Q: The target is 2,4-dihydroxyhept-2-ene-1,7-dioic acid aldolase from Rhodospirillales.

Target sequence: MFTTKGSVKTEKAAKYLVQLCKHFAHKVEVDLGETQANVAFPMGPCIITADDDRLTFDGQSHKPEGIESMKGVIISHLDKFAWREVPLDYHWEDGETPD

Starting minibinder: SLSRDERALLRLIVKVFRENREGAREYRSDFIDSGNEAYRAVIYDDIVFMVENALEDSPEERREFARLVERLSREEFLRVAERAIRRVLSQ

Structure prediction before any mutation:
Amino acid sequence: MFTTKGSVKTEKAAKYLVQLCKHFAHKVEVDLGETQANVAFPMGPCIITADDDRLTFDGQSHKPEGIESMKGVIISHLDKFAWREVPLDYHWEDGETPD
Amino acid sequence: SLSRDERALLRLIVKVFRENREGAREYRSDFIDSGNEAYRAVIYDDIVFMVENALEDSPEERREFARLVERLSREEFLRVAERAIRRVLSQ
Repeated sequence: MFTTKGSVKTEKAAKYLVQLCKHFAHKVEVDLGETQANVAFPMGPCIITADDDRLTFDGQSHKPEGIESMKGVIISHLDKFAWREVPLDYHWEDGETPD
Repeated sequence: SLSRDERALLRLIVKVFRENREGAREYRSDFIDSGNEAYRAVIYDDIVFMVENALEDSPEERREFARLVERLSREEFLRVAERAIRRVLSQ
């Protein structure tokens, strides 16, 4: 299983979490909790977490290109919603875990 | 012709997409050019969020926008949004 852990600093993390989930729920299964959501992207699941000062993304995929596609989907949507904060400073830490 | 409410909404949406032309191009592609009816609810929610976010520092305009969202149907809103996107991208 290929993985990534992403983060971006923003004071509006909770607001963006809700909007990202609202958007994606029209397309895929989303389980939104209070500060965290599980989004079932086609290339693999992603857990999105909102803290006071950041969003974090814990993604998994069977293929490394699925991880890159997931990053692209996240970045394009968050940049659109947060256009006044662009460029956002995304940090990604890729890895692998046993299936 | 546009109603008074529709003209007020048009001004607010144009204001947002003039600042976010990349977002306008994406919605033109996904919403307008594709004709994908499944995306209409998604586009509505997205544009509502973007306008509210853009008006964060203007309580008066934010209240005006809230009234417009309440009074206009989703279909009327989306027709105005399409006109706004086309206007911004034609300039």

A: All structures here, and all verdicts on whether binding rises, falls or holds, are computed rather than measured.

Q: The first round is Gly23Asp in the binder's helix 2, where the glycine only grazes target Lys80. What happens?

A: The replacement is predicted to weaken binding greatly, so the starting design stays as the parent, the best so far on which each round builds. Asp23 rests against target Lys80 without forming a salt bridge. Possibly this spot has little room for a side chain.

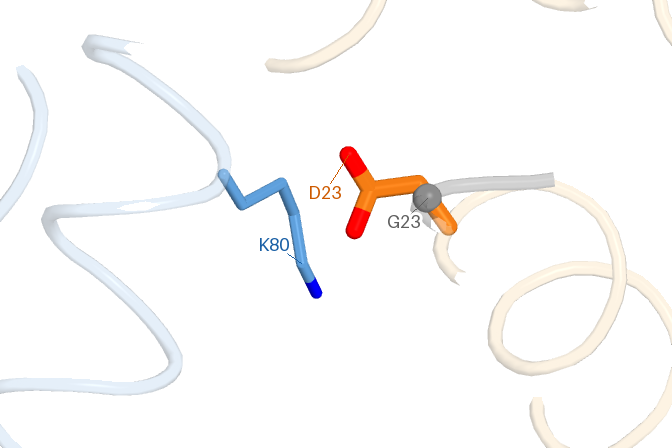
Gly23Asp beside target Lys80, with the old side chain in gray, the new one in orange and the target in blue. The close-ups each come from a single predicted structure, whose polar contacts are dashed; the text counts only contacts that most of the models share.

Q: What about Asp30Glu, at a helix 2 position with no stable target contact?

A: Predicted binding is about the same, and the parent stays. The longer Glu30 reaches target Lys80 to form a salt bridge, whose benefit may be offset by the cost of immobilizing a flexible side chain.

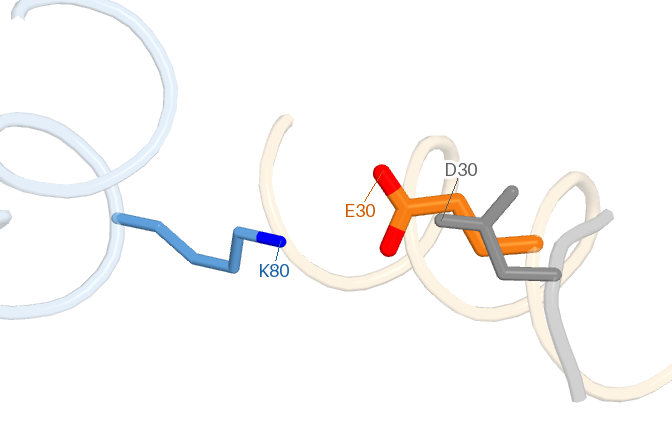
Asp30Glu with target Lys80.

Q: Binder Val16 in helix 1 lies against target Trp83, and binder Glu26 in helix 2 forms a salt bridge with target Lys80. How do Val16Leu and Glu26Asp fare together?

A: They leave predicted binding essentially unchanged and are not kept. Each new residue preserves its predecessor's chemistry and contact, which probably explains the result.

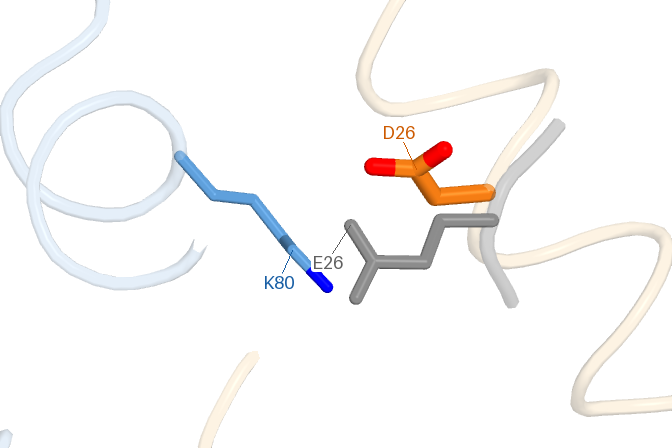
Glu26Asp with target Lys80.

Q: Next is Asn20Gln. This binder loop residue hydrogen-bonds to the backbone of target Lys80 and touches target Trp83.

A: That is a predicted loss, so Asn20 stays. Gln20 still touches the tryptophan but loses the hydrogen bond, perhaps because the extra carbon puts its amide out of position. Target Arg84 also switches its salt bridge from binder Glu19 to binder Asp57.

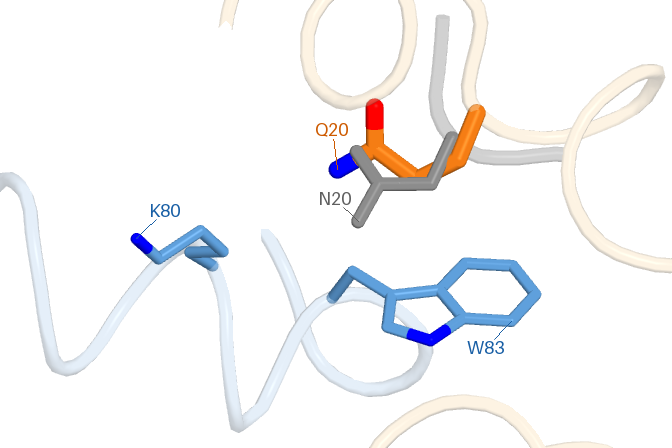
Asn20Gln with target Lys80 and Trp83.

Q: In helix 3, binder Asp46 hydrogen-bonds to target Gln19 and His23, forms a salt bridge with target Lys80 and touches target Phe81. Binder Phe49 nestles against target Lys15, Tyr16, Gln19 and Phe81. What do Asp46Lys and Phe49Ala do?

A: They bring a large predicted loss and are discarded. The binder cannot be placed reliably on the target, so its new contacts are unknown. A positive charge near target Lys80 and the removal of a broad aromatic surface could both contribute.

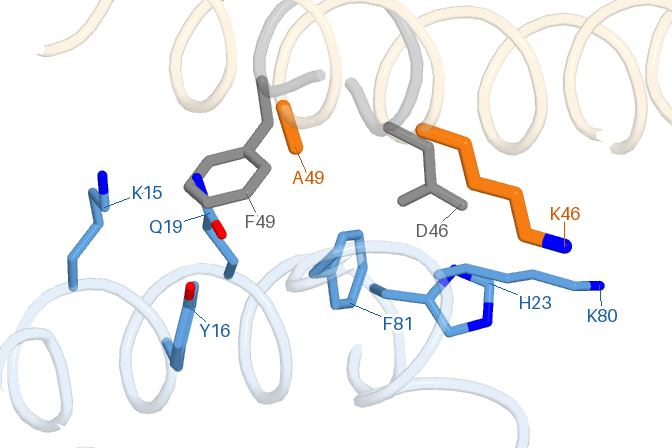
Asp46Lys and Phe49Ala with target Lys15, Tyr16, Gln19, His23, Lys80 and Phe81.

Q: And Asp46Leu alone, starting from those same aspartate contacts?

A: It too is predicted to weaken binding sharply, and the parent stands. Leu46 touches target Lys80 and Phe81, but its side chain can form neither hydrogen bonds nor a salt bridge. Neighboring contacts shift, with binder Val42 leaving target His26 and binder Asp45 leaving target Lys22. The aspartate's polar network seems to hold helix 3 in position.

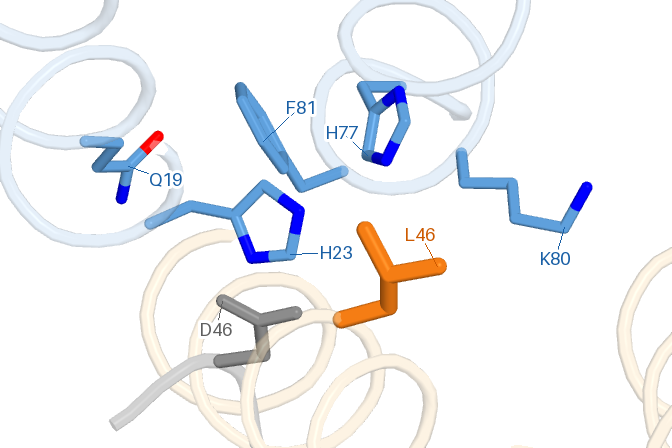
Asp46Leu with target Gln19, His23, His77, Lys80 and Phe81.

Q: Binder Tyr27 in helix 2 leans on target Lys80, and binder Tyr39 in helix 3 on target Lys27. What comes of Tyr27Phe with Tyr39Asp?

A: The pair is predicted to strengthen binding and enters the parent. Phe27 keeps the lysine contact without a hydroxyl, while Asp39 only brushes target His26. An acid may suit this lysine-rich surface, but neither replacement can be credited alone.

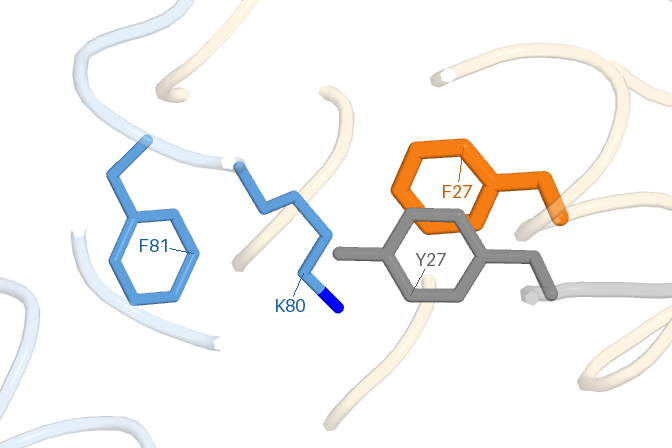
Tyr27Phe with target Lys80 and Phe81.

Q: How about Leu10Phe in helix 1, where the leucine makes no lasting target contact?

A: Predicted binding hardly moves, and Leu10 is retained. The phenylalanine does not engage the target either, which fits a position outside the interface.

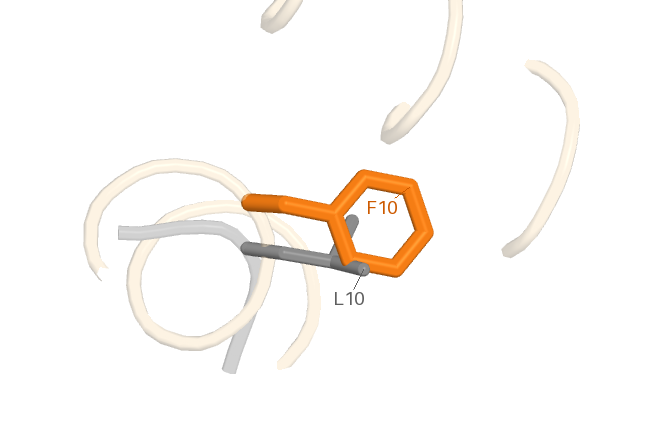
Leu10Phe, with no target residue near enough to draw.

Q: Met50Ile changes a helix 3 residue that sits against target Lys80. What is the verdict?

A: A predicted gain, and Ile50 joins the parent. It touches the same lysine, while binder Asn53 loses its hydrogen bond to the backbone of target Phe81. These contacts do not explain the gain, though a less flexible hydrophobic side chain may cost less to hold in place.

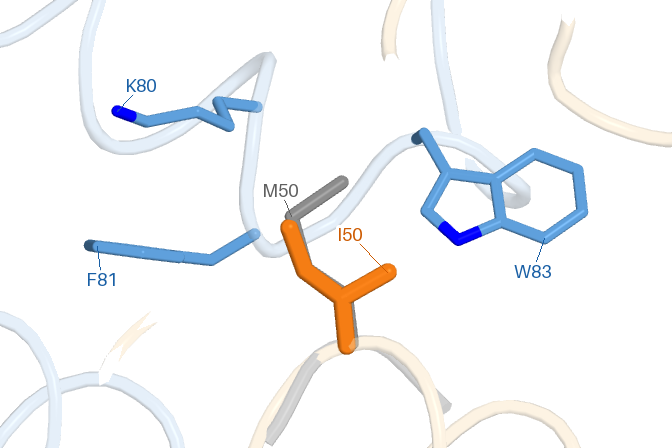
Met50Ile with target Lys80, Phe81 and Trp83.

Q: Binder Ala54, also in helix 3, uses its backbone to hydrogen-bond to target Arg84. What does Ala54Tyr do?

A: It is predicted to weaken binding and is dropped. Tyr54 keeps that bond and presses against target Trp83 and Arg84, and binder Asn53 regains its bond to target Phe81. However, the arginine trades its salt bridge with binder Glu19 for one with binder Asp57. The ring may push it out of a more favorable arrangement.

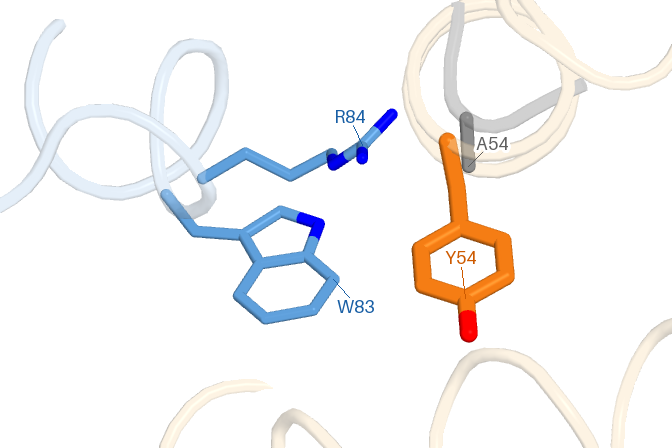
Ala54Tyr with target Trp83 and Arg84.

Q: Now Asn36Phe, Asp39Gly and Asp46Glu come together. In the parent, loop residue Asn36 and helix residue Asp39 lack steady target contacts, while Asp46 engages target Gln19, His23, Lys80 and Phe81.

A: The predicted loss is large, and none is kept. Phe36 and Gly39 find no partner. Glu46 keeps the salt bridge and the hydrogen bond to target His23, but target Gln19 now bonds to binder Asp45, which loses its packing with target Lys22 and its bond to target His26. Length may matter as well as charge at position 46, although the other replacements could share the blame.

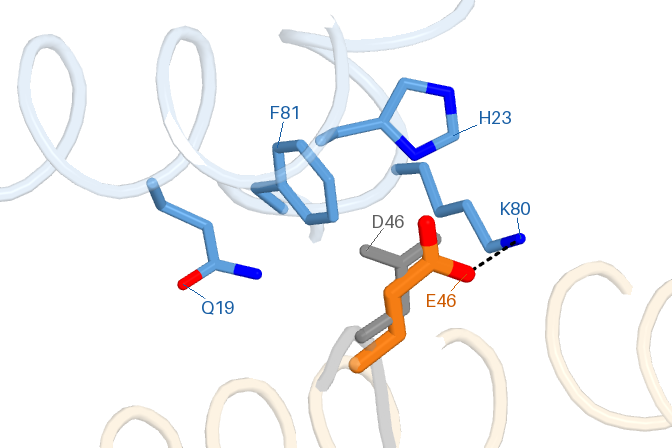
Asp46Glu with target Gln19, His23, Lys80 and Phe81.

Q: What about Ala54Met, at the alanine whose backbone bonds to target Arg84?

A: This gives a predicted loss, so Ala54 remains. Met54 lies against target Trp83 and Arg84 but loses the backbone bond, and binder Glu19 lets go of both residues. As with tyrosine, the arginine turns to binder Asp57, suggesting that bulk here disrupts more than it adds.

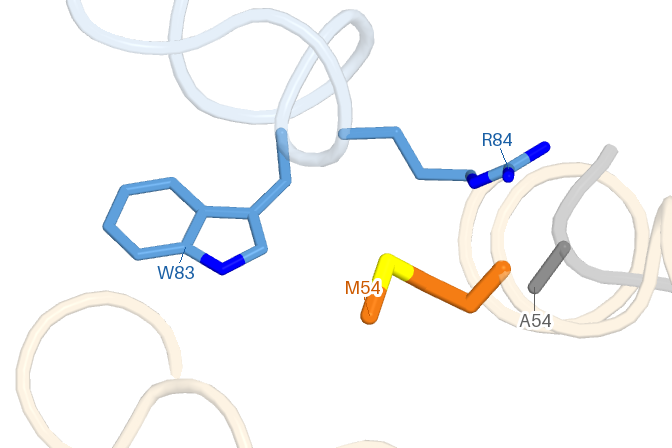
Ala54Met with target Trp83 and Arg84.

Q: Binder Glu19 in helix 1 touches target Trp83 and pairs with target Arg84, while binder Asp46 and Ala54 have the contacts just described. What happens with Glu19Gln, Asp46Phe and Ala54Trp?

A: They are predicted to weaken binding severely, and the parent is unchanged. No dependable bound arrangement emerges. Removing the polar network at position 46 and crowding position 54 are plausible causes, given earlier rounds.

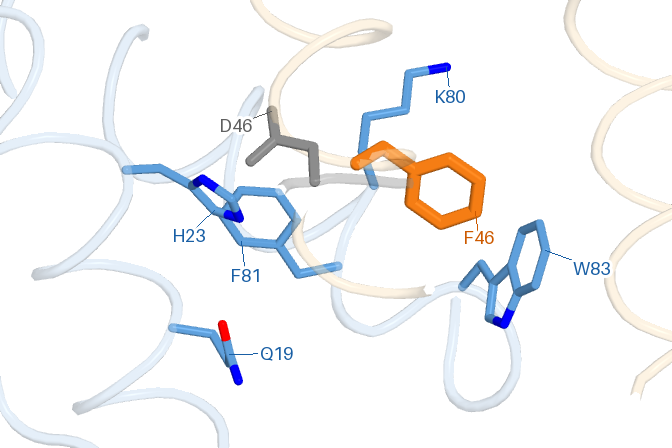
Asp46Phe with target Gln19, His23, Lys80, Phe81 and Trp83.

Q: In the current parent, Glu26 only skims target Lys80. Does Glu26Ser matter?

A: The prediction is roughly neutral, so Glu26 stays. Ser26 hydrogen-bonds to the lysine, but binder Asp46 loses its salt bridge to it, and the effects may cancel.

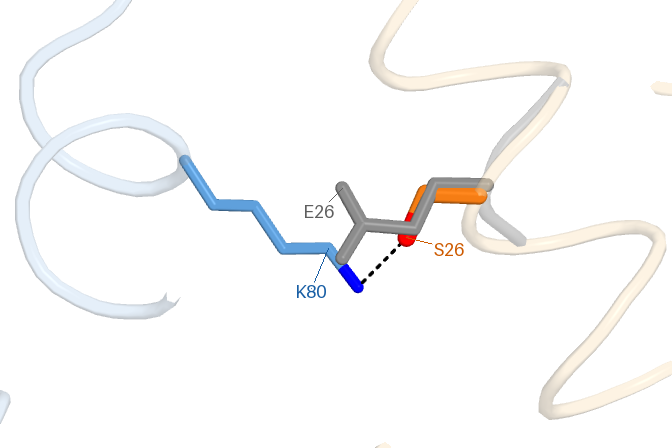
Glu26Ser with target Lys80.

Q: Consider Ala41Val, Phe49Trp and Ile50Thr in helix 3. The alanine grazes target His26, the phenylalanine covers target Lys15, Tyr16, Gln19 and Phe81, and the isoleucine meets target Lys80.

A: A large predicted loss rules this set out. Val41 still only grazes the histidine, Trp49 retains just target Gln19, and Thr50 has no stable contact. Target Lys80 also moves its salt bridge from binder Asp46 to binder Asp30. A bulkier ring beside a more polar neighbor probably spoils the fit, but their effects cannot be separated.

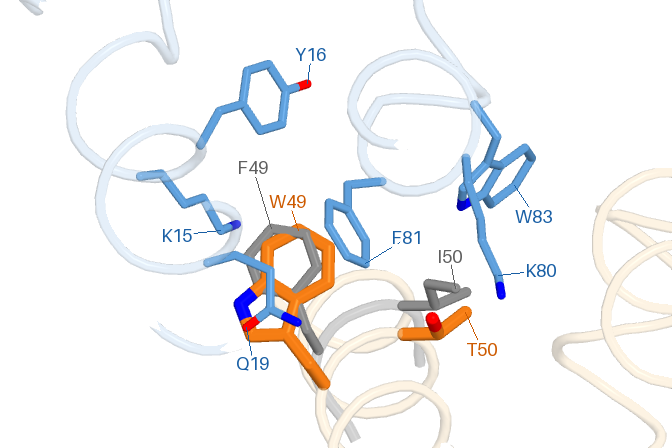
Phe49Trp and Ile50Thr with target Lys15, Tyr16, Gln19, Lys80, Phe81 and Trp83.

Q: What of Leu9Ala, Val42Ala and Leu68Ala? The leucines, in helices 1 and 4, have no steady target contact, and the valine in helix 3 rests on target His23 and His26.

A: Together they are predicted to strengthen binding, and all three pass into the parent. Ala42 touches only target His26, and the other new alanines remain off the interface. The contacts offer no clear explanation. Smaller side chains might let helix 3 seat better or adjust the binder's own packing.

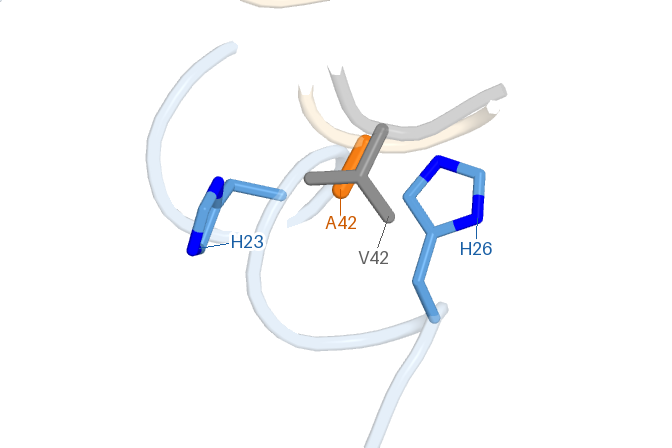
Val42Ala with target His23 and His26.

Q: Binder Ala42 now sits against target His26, which binder Ala41 touches lightly. How do Ala41Gly and Ala42Met fare?

A: There is no appreciable predicted change, and the parent stays. Gly41 remains marginal, while Met42 spreads across target His23, His26 and Lys27. Either that extra contact is worth little, or glycine's tendency to loosen helices offsets it.

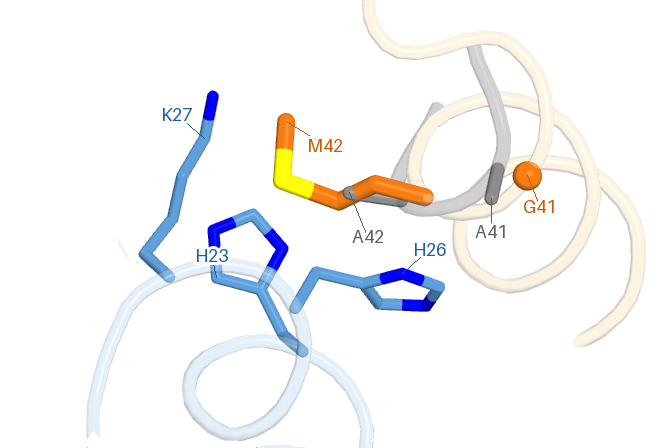
Ala42Met and Ala41Gly with target His23, His26 and Lys27.

Q: And Glu26Leu, Asp45Gln and Glu56Ala? Binder Glu26 skims target Lys80, binder Asp45 has a salt bridge to target Lys22 and a hydrogen bond to target His26, and the binder's loop residue Glu56 pairs with target Lys12 and Lys15.

A: These are predicted to weaken binding greatly and are rejected. Gln45 still bonds to the histidine and lies against it, but Leu26 and Ala56 hold no target contact. Losing the salt bridges to this group of lysines is the likely cause, with each acid's share unresolved.

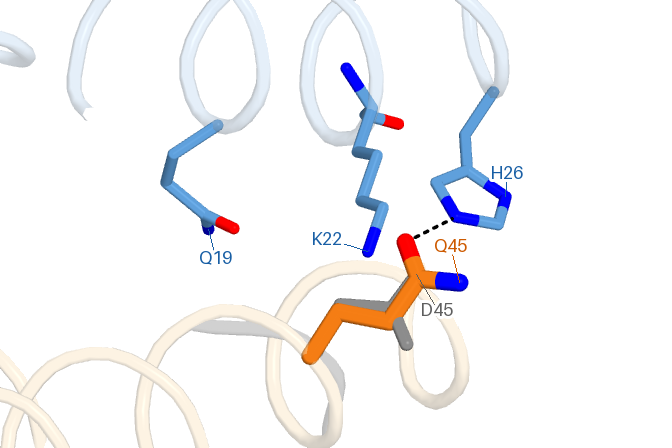
Asp45Gln with target Gln19, Lys22 and His26.

Q: What about Asn36Ser, Ala38Ser and Ala41Gly? Of these binder residues, only Ala41 reaches the target, with a faint touch on its His26.

A: Predicted binding stays about level, so none is adopted. The serines make no stable target contact. The backbone of Gly41 hydrogen-bonds to target His26, apparently for little net benefit.

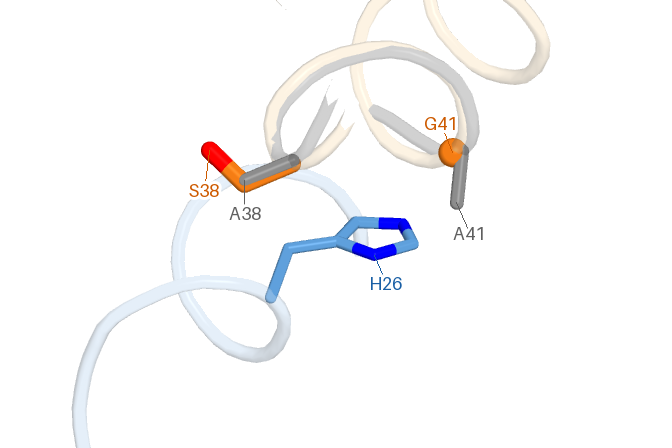
Ala41Gly and Ala38Ser with target His26.

Q: Which design is best overall?

A: It is the parent carrying Leu9Ala, Tyr27Phe, Tyr39Asp, Val42Ala, Met50Ile and Leu68Ala, a large predicted gain over the start. Its interface is modelled with confidence, and binder Asp39 now forms a salt bridge with target Lys27.

Final sequence: SLSRDERAALRLIVKVFRENREGAREFRSDFIDSGNEADRAAIYDDIVFIVENALEDSPEERREFARAVERLSREEFLRVAERAIRRVLSQ

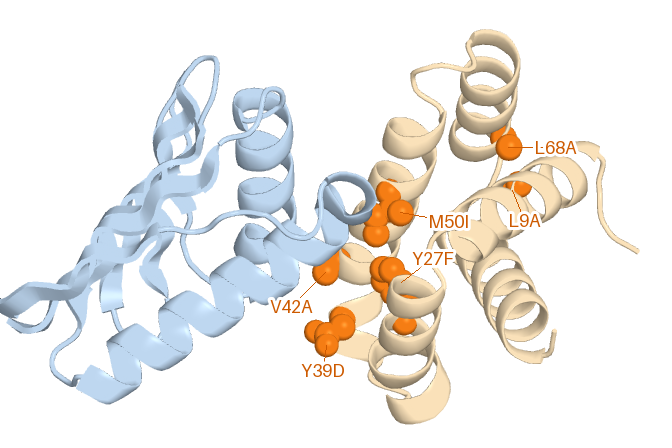
The whole final complex, with the target in pale blue, the binder in pale orange and side chains that differ from the start as orange spheres.

Q: What does this target want from a binder?

A: The predictions favor an acidic helix 3 laid against the target's lysine-rich helices. The clearest preference is for aspartate at binder position 46, linking target Gln19, His23 and Lys80. Binder Asp45 and Glu56 pair with further lysines, and binder Phe49 supplies a broad aromatic contact, though the evidence for these comes from combined replacements. Beside target Lys80, isoleucine is favored over methionine at binder position 50, and phenylalanine serves at 27, while alanine suffices at 42. Near target Trp83 and Arg84, the favored arrangement has binder Glu19, Asn20 and a small Ala54.

The predictions argue against replacing binder Asp46, putting aspartate at 23, lengthening Asn20, enlarging Ala54, or stripping several acids at once. Added contacts often bring no predicted gain, especially when they displace existing ones.